User: The target is a DUF35 domain-containing protein from Bacillaceae: MDIRKLLKSILQQYGHDVVYVEKDRRFRCSCYSERSGESADPNCPKCFGTSFYVTFRKVKVRRVISSVPETLIGVNKLTEEGNVTLKAYVYYMEYDAYPKEGDLILEVDWKNGIPVNIKEKLFISVVEPKLGDQGRVEFYQVYCRYTPKGANDDDALSTH

The starting design is a 64-residue minibinder: MSEAEFIFRIFLANSKNPEEAIEAARDYLARYLKYADSEESKKYAKELVDEFEEFVKEYKKENQ

In silico complex, binder last:
């Protein structure tokens, strides 16, 4: 059984397209402040909050929500009031998608193949390549922090 | 859908107004061309810039 072909078939039948925002880690965005060392403007029109120059590509994925250990979502500090959930978005991607931690996934509304609205911006916290026989990558599981709508807005702002 | 329109629409969805999106897309394309490392990729980048500017002209006629 060819796992790469099986996943491709699953994504073609049950998946959807997202916009993958790839950081070019060689070049900082002009919105980044070296003086403060803080993250870039999360609403920067050029870098989408990645703090680096970006490029786009369309990637076929399937997203699920799963309960995960905190280490898989990159959250080592919780507020004393706690988070709403300890869940993650898990994205399945083909072996040649080459996802990287810190890149950004945009869930968008599509109209006639055109992205017309950004529903969610999701930073990749962990990339888990799934290896088959002889160590080749068969597909990726990509983890993003789960924050349901209506969660504490103060916590969402503090995690910029 | 053309790649130029794809790029524009992503920036438009993340921008306050179309002018901000056009500026962001032009910056994207300028860096894309600057960092192209083969004659094939440079040619592709130049064609994409031209395609984008033609798209902007048509967009402005239809929406302004």
């Amino acid at each position: 059984m060819d796992i790469r072909k099986l996943l491709k078939s699953i994504l073609q039948q049950y998946g959807h397209d997202v916009v993958y925002v790839e950081k070019d880690r060689r070049f900082r965005c002009s919105c980044y402040s070296e003086r403060s060392g803080e993250s870039a403007d999360p609403n920067c029109p050029k870098c989408f909050g990645t703090s680096f120059y970006v490029t786009f590509r369309k990637v076929k994925v399937r997203r699920v929500i799963s309960s995960v250990p905190e280490t898989l979502i990159g959250v080592n500090k919780l507020t004393e009031e706690g988070n709403v959930t300890l869940k993650a978005y898990v994205y399945y991607m083909e072996y040649d998608a080459y996802p990287k931690e810190g890149d950004l996934i945009l869930e968008v509304d599509w109209k006639n193949g055109i992205p017309v609205n950004i529903k969610e911006k999701l930073f990749i916290s962990v990339v888990e390549p799934k290896l088959g026989d002889q160590g080749r990558v068969e597909f990726y599981q990509v983890y993003c922090r789960y924050t349901p709508k209506g969660a504490n807005d103060d916590d969402a702002l503090s995690t910029h | 859908m053309s790649e130029a329109e794809f790029i524009f629409r992503i920036f438009l969805a993340n921008s306050k107004n179309p002018e901000e999106a056009i500026e962001a897309a032009r910056d994207y394309l300028a860096r894309y061309l600057k960092y192209a490392d083969s004659e094939e990729s440079k040619k592709y980048a130049k064609e994409l810039v031209d395609e984008f500017e033609e798209f902007v002209k048509e967009y402005k006629k239809e929406n302004q």

How does it sit?

Model: Every structure and binding outcome here is a prediction, with no measurement behind it. The binder's first helix lays F6, I7, I10 and F11 on a hydrophobic target patch that includes V19, F48, F56, W110 and P115, while its N14 hydrogen-bonds to target K121 and the C44 backbone. The second helix runs past target P45, K46 and Y53 through F56.

User: Does F11W+Y32H strengthen binding?

Model: No, predicted binding gets much weaker. Binder W11 keeps phenylalanine's contacts with target K46, F48 and F56 and adds a hydrogen bond to the P45 backbone. H32 loses tyrosine's backbone hydrogen bond with target Y53, and binder Y28 loses its bond to target F56. This step cannot separate the two mutations.

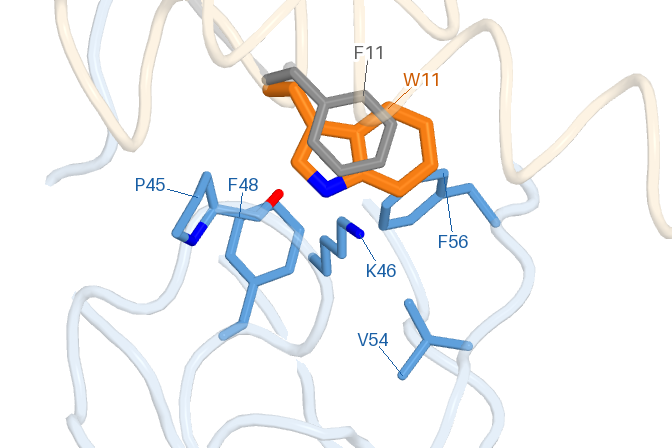
F11W beside target P45, K46, F48 and F56, with the old side chain gray, the new one orange and target residues blue. Only one of the repeated predictions is pictured each time, with dashes for its possible hydrogen bonds; the text goes by what most predictions agree on, which may be fewer bonds.

User: Describe how D27E binds compared with the current lead.

Model: It is predicted to bind more tightly and becomes the lead. In the second helix, aspartate only rests against target K46. Glutamate, one carbon longer, apparently has the reach to form a salt bridge with K46 and a hydrogen bond with target Y53.

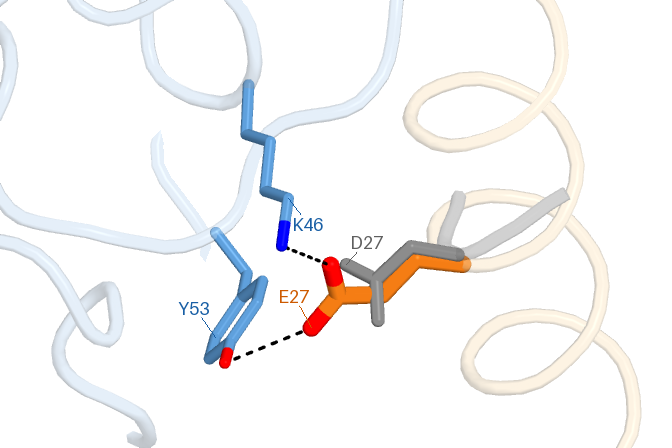
D27E with target K46 and Y53.

User: Is F11D likely to hurt the interaction?

Model: Yes, badly, by prediction. Phenylalanine lies against target F48 and F56, and with aspartate no reliable bound arrangement emerges. A short, charged side chain is probably a poor partner for those rings.

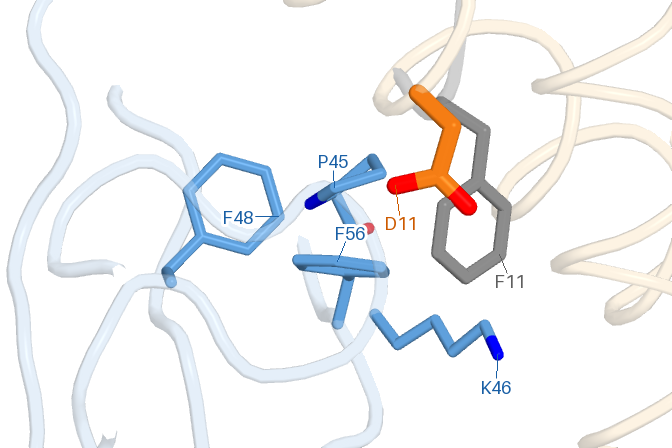
F11D near target K46, F48 and F56.

User: What does I10M+Y35S do to affinity?

Model: It lowers predicted affinity sharply. Binder M10 keeps isoleucine's contacts with target V19, F48 and F56 and adds P115. In the second helix, S35 gives up tyrosine's contact with target F27 and only grazes R26. Either mutation could be responsible.

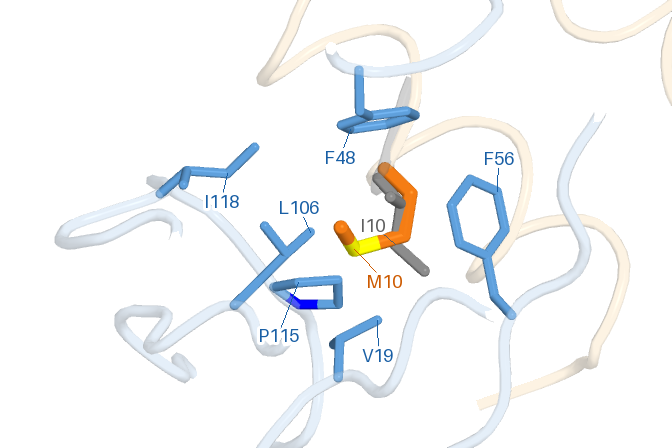
I10M among target V19, F48, F56 and P115.

User: How would binding shift with E27W+Y28T?

Model: It is expected to stay about level, so the lead stands. Binder W27 trades the salt bridge and hydrogen bond for broad contact with target C29, K46 and Y53. T28 loses tyrosine's hold on target V54, T55 and F56, while binder F6 gains target R57 and K58. Gains and losses may cancel.

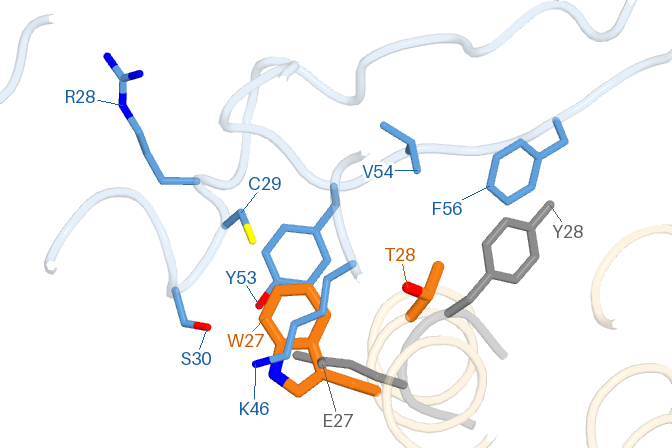
E27W+Y28T with target C29, K46, Y53, V54 and F56.

User: Does I10L strengthen binding?

Model: Yes, modelled binding strengthens, and I10L joins D27E in the lead. Leucine keeps target V19, F48 and F56 and also reaches P115. Methionine reaches P115 too, so that contact guarantees nothing. Leucine's shape may suit the hydrophobic patch better than isoleucine's, though several neighboring contacts also shift.

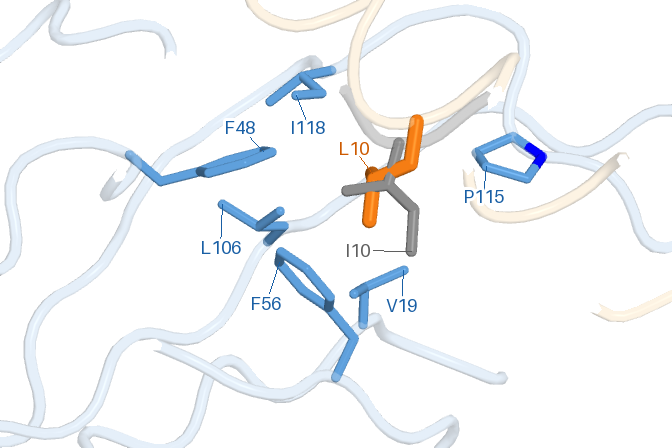
I10L among target V19, F48, F56 and P115.

User: Describe how A24N compares with the current lead.

Model: It is predicted to bind far more weakly. Alanine in the second helix sits against target P45 and K46, and the asparagine variant finds no dependable placement. The spot may be too snug for a larger, polar group.

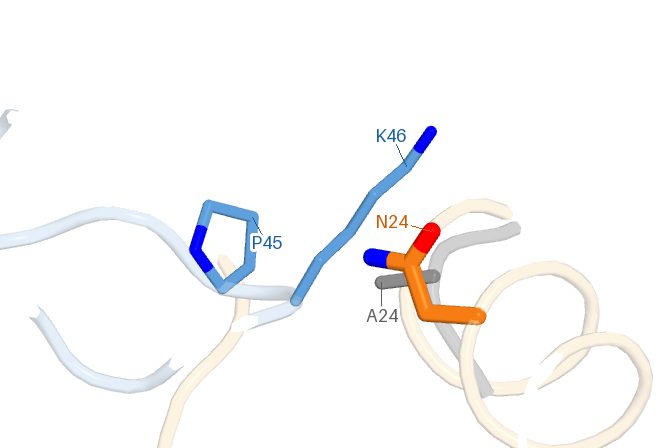
A24N next to target P45 and K46.

User: Is N14L likely to hurt?

Model: Yes, the predicted loss is large. Asparagine hydrogen-bonds to target K121 and the C44 backbone while touching F48 and I118. Leucine is similar in size, but its side chain cannot make those bonds, which may be why the variant has no convincing docked position.

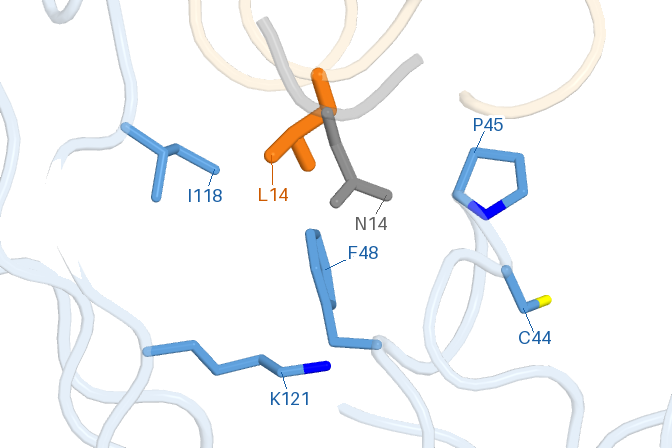
N14L with target C44, F48, I118 and K121.

User: What does F11E do to affinity?

Model: Computed affinity falls steeply. The ring that meets target F48 and F56 is gone, and the binder's placement becomes uncertain. As with aspartate, putting a charge against aromatic surface is the likely cost.

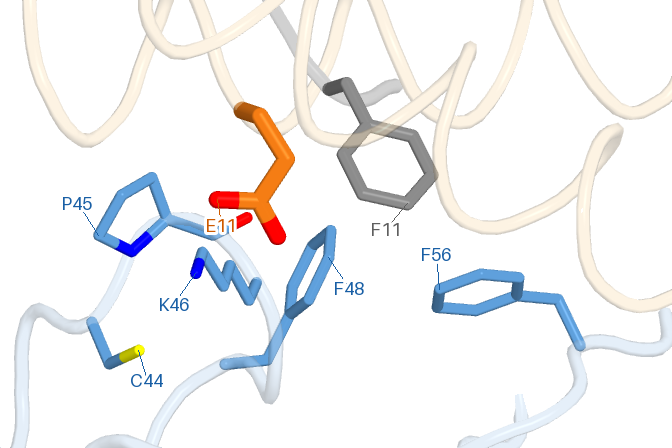
F11E, laid onto the earlier design's pose, near target F48 and F56.

User: How would binding shift with R31V?

Model: It is expected to weaken. Arginine in the second helix lies against target Y53, whereas valine makes no lasting contact. A long side chain probably covers that ring better.

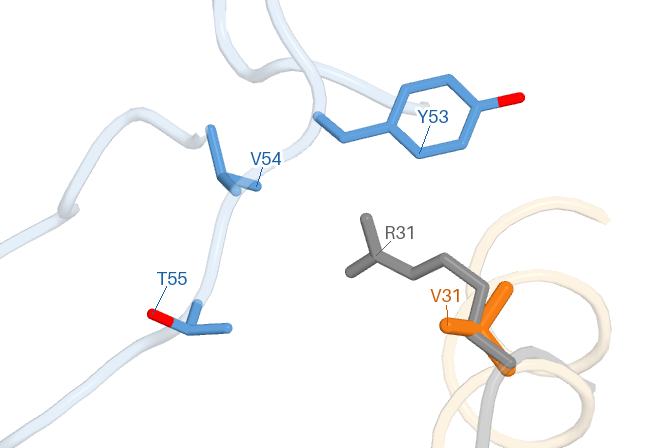
R31V near target Y53, V54 and T55.

User: Does R31S strengthen binding?

Model: No, predicted binding gets much weaker. Serine still touches target Y53, and new contacts appear elsewhere, including a hydrogen bond from binder N14 to the target P45 backbone. The contacts do not explain the drop, though arginine's length or charge may matter.

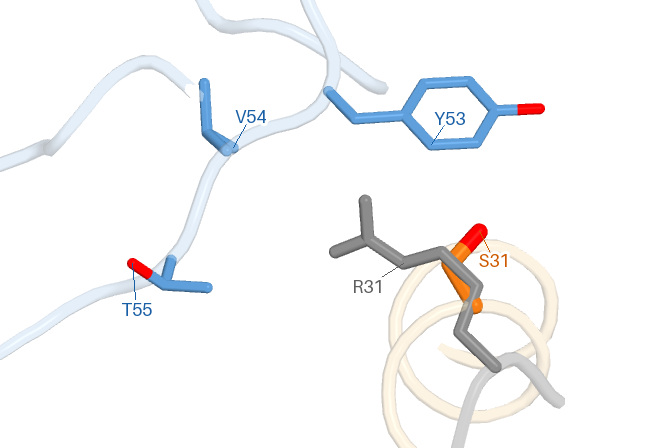
R31S near target Y53, V54 and T55.

User: Describe how R9L compares with the current lead.

Model: It binds far more weakly in the prediction. Arginine and leucine both rest on target I114 from the first helix, so the contacts offer no explanation.

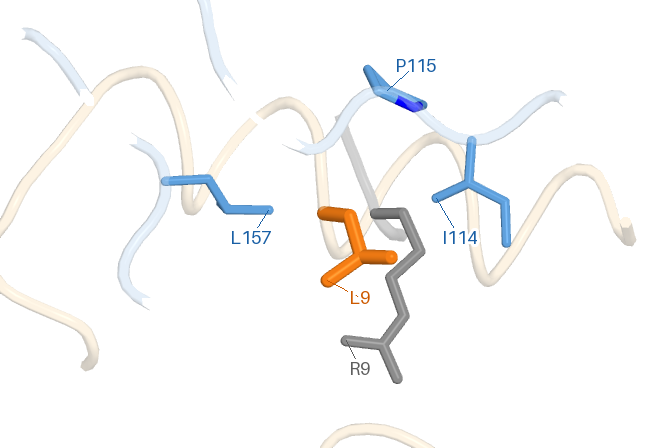
R9L beside target I114 and P115.

User: Is M1Q+Y35N likely to hurt?

Model: No, it is predicted to help, and both mutations enter the lead. At the binder's N-terminus, Q1 gives up methionine's contacts with target N112 and I114. Neither tyrosine nor asparagine at binder position 35 touches the target consistently at this point. The contacts leave the gain unexplained, and neither mutation can take sole credit.

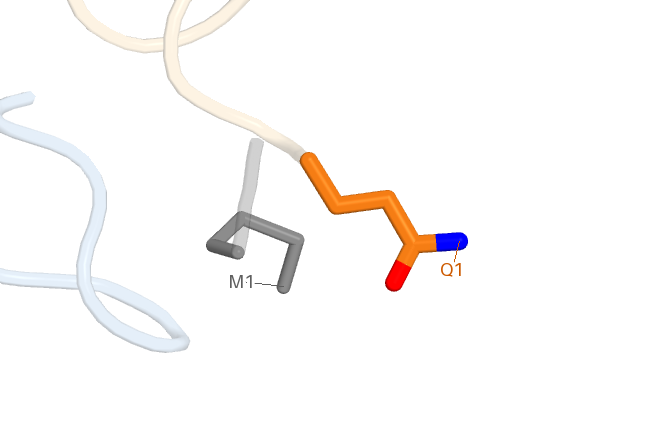
M1Q, with the old binder laid onto the new pose and no target residue close enough to draw.

User: What does A24N+R31Y do to affinity?

Model: It greatly lowers predicted affinity. Binder N24 keeps target K46 but loses P45. Binder Y31 stays on target Y53 and adds a hydrogen bond to the target's D24. A24N is already costly alone, so tyrosine's own effect remains unknown.

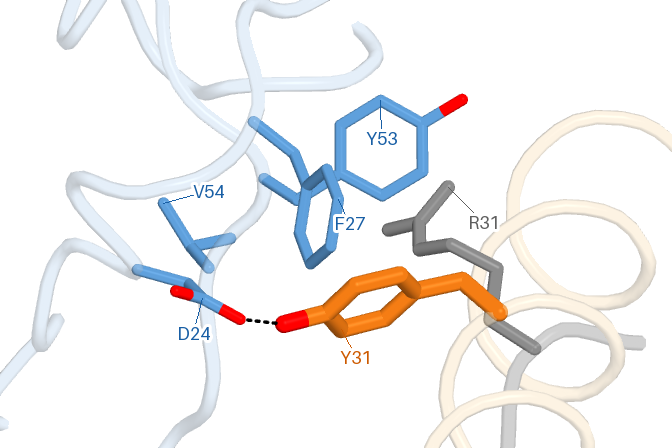
R31Y with target D24, F27 and Y53.

User: How would binding shift with A24D?

Model: It is expected to weaken greatly. Aspartate keeps alanine's contacts with target P45 and K46 and even forms a salt bridge with K46. Together with asparagine, this suggests that extra bulk or polarity here costs more than a charge pair repays.

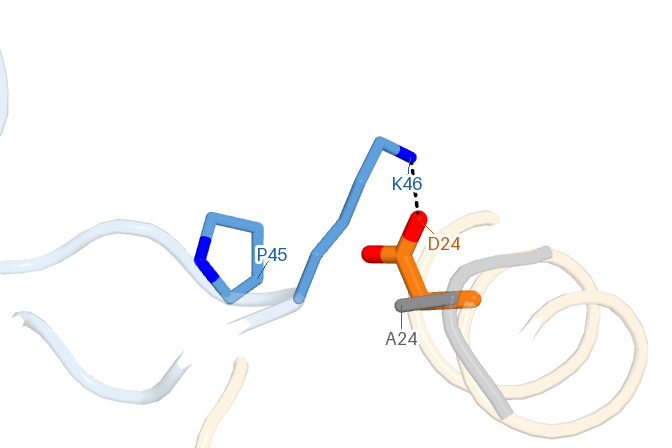
A24D next to target P45 and K46.

User: Does F11W alone strengthen binding?

Model: No, modelled binding gets much weaker. Tryptophan keeps target F48 and F56 and again hydrogen-bonds to the P45 backbone. Its double ring may be too bulky, and it could account for much of the loss with F11W+Y32H.

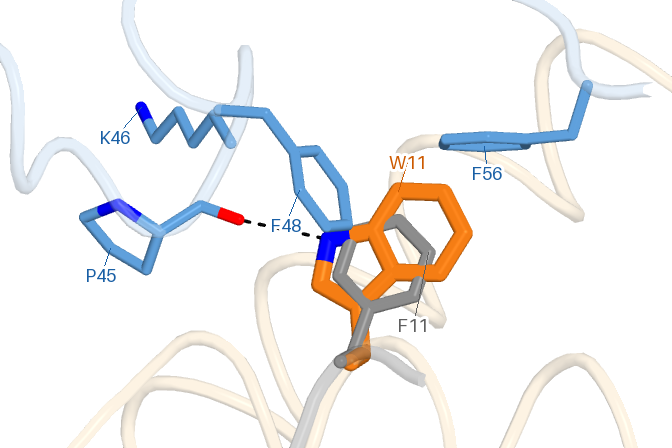
F11W with target P45, F48 and F56.

User: Describe how F11Y compares with the current lead.

Model: It is predicted to bind about as well, and the lead is unchanged. Tyrosine preserves the contacts with target F48 and F56, and binder I7 picks up F56. A single aromatic ring seems to fit, with or without a hydroxyl.

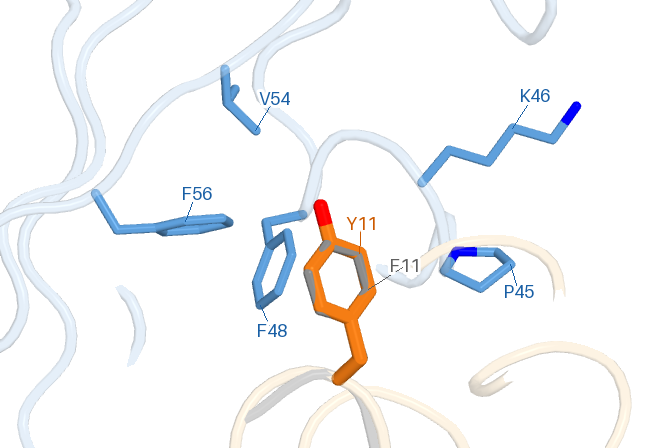
F11Y with target K46, F48 and F56.

User: Which design is best overall?

Model: M1Q+I10L+D27E+Y35N has a confidently modelled interface and is predicted to bind far better than the start. Its sequence is: QSEAEFIFRLFLANSKNPEEAIEAAREYLARYLKNADSEESKKYAKELVDEFEEFVKEYKKENQ

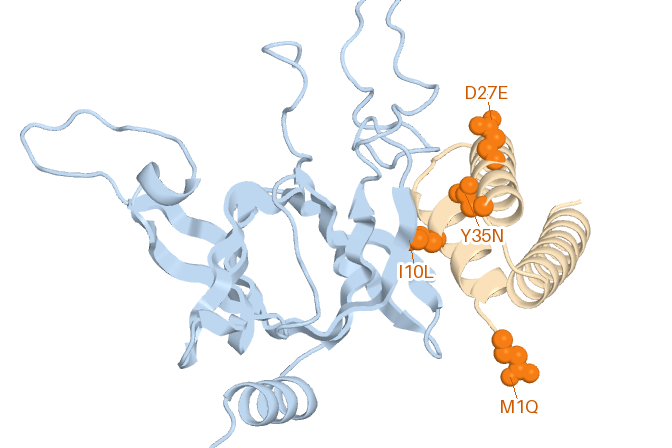
The final complex, target pale blue and binder pale orange, with side chains that differ from the start as orange spheres.

User: What does this target want from a binder?

Model: The predictions favor a first helix that covers target V19, F48, F56 and P115 with well-fitted hydrophobic side chains: leucine at binder position 10 and phenylalanine or tyrosine at 11. Binder F6 extends that cover to target W110, though no step changes it. Beside them, they favor the hydrogen-bonding N14, and arginine over leucine at 9.

On the second helix, they favor a small alanine at 24 against target P45 and K46, glutamate over aspartate at 27 to pair with K46, and arginine at 31 against target Y53. Tryptophan at 27 with threonine at 28 is tolerated, and glutamine at 1 with asparagine at 35 is favored as a pair.

They argue against acids or tryptophan at binder position 11, leucine at 14, asparagine or aspartate at 24, and valine or serine at 31. An added hydrogen bond or salt bridge is not enough when the side chain otherwise suits its site poorly.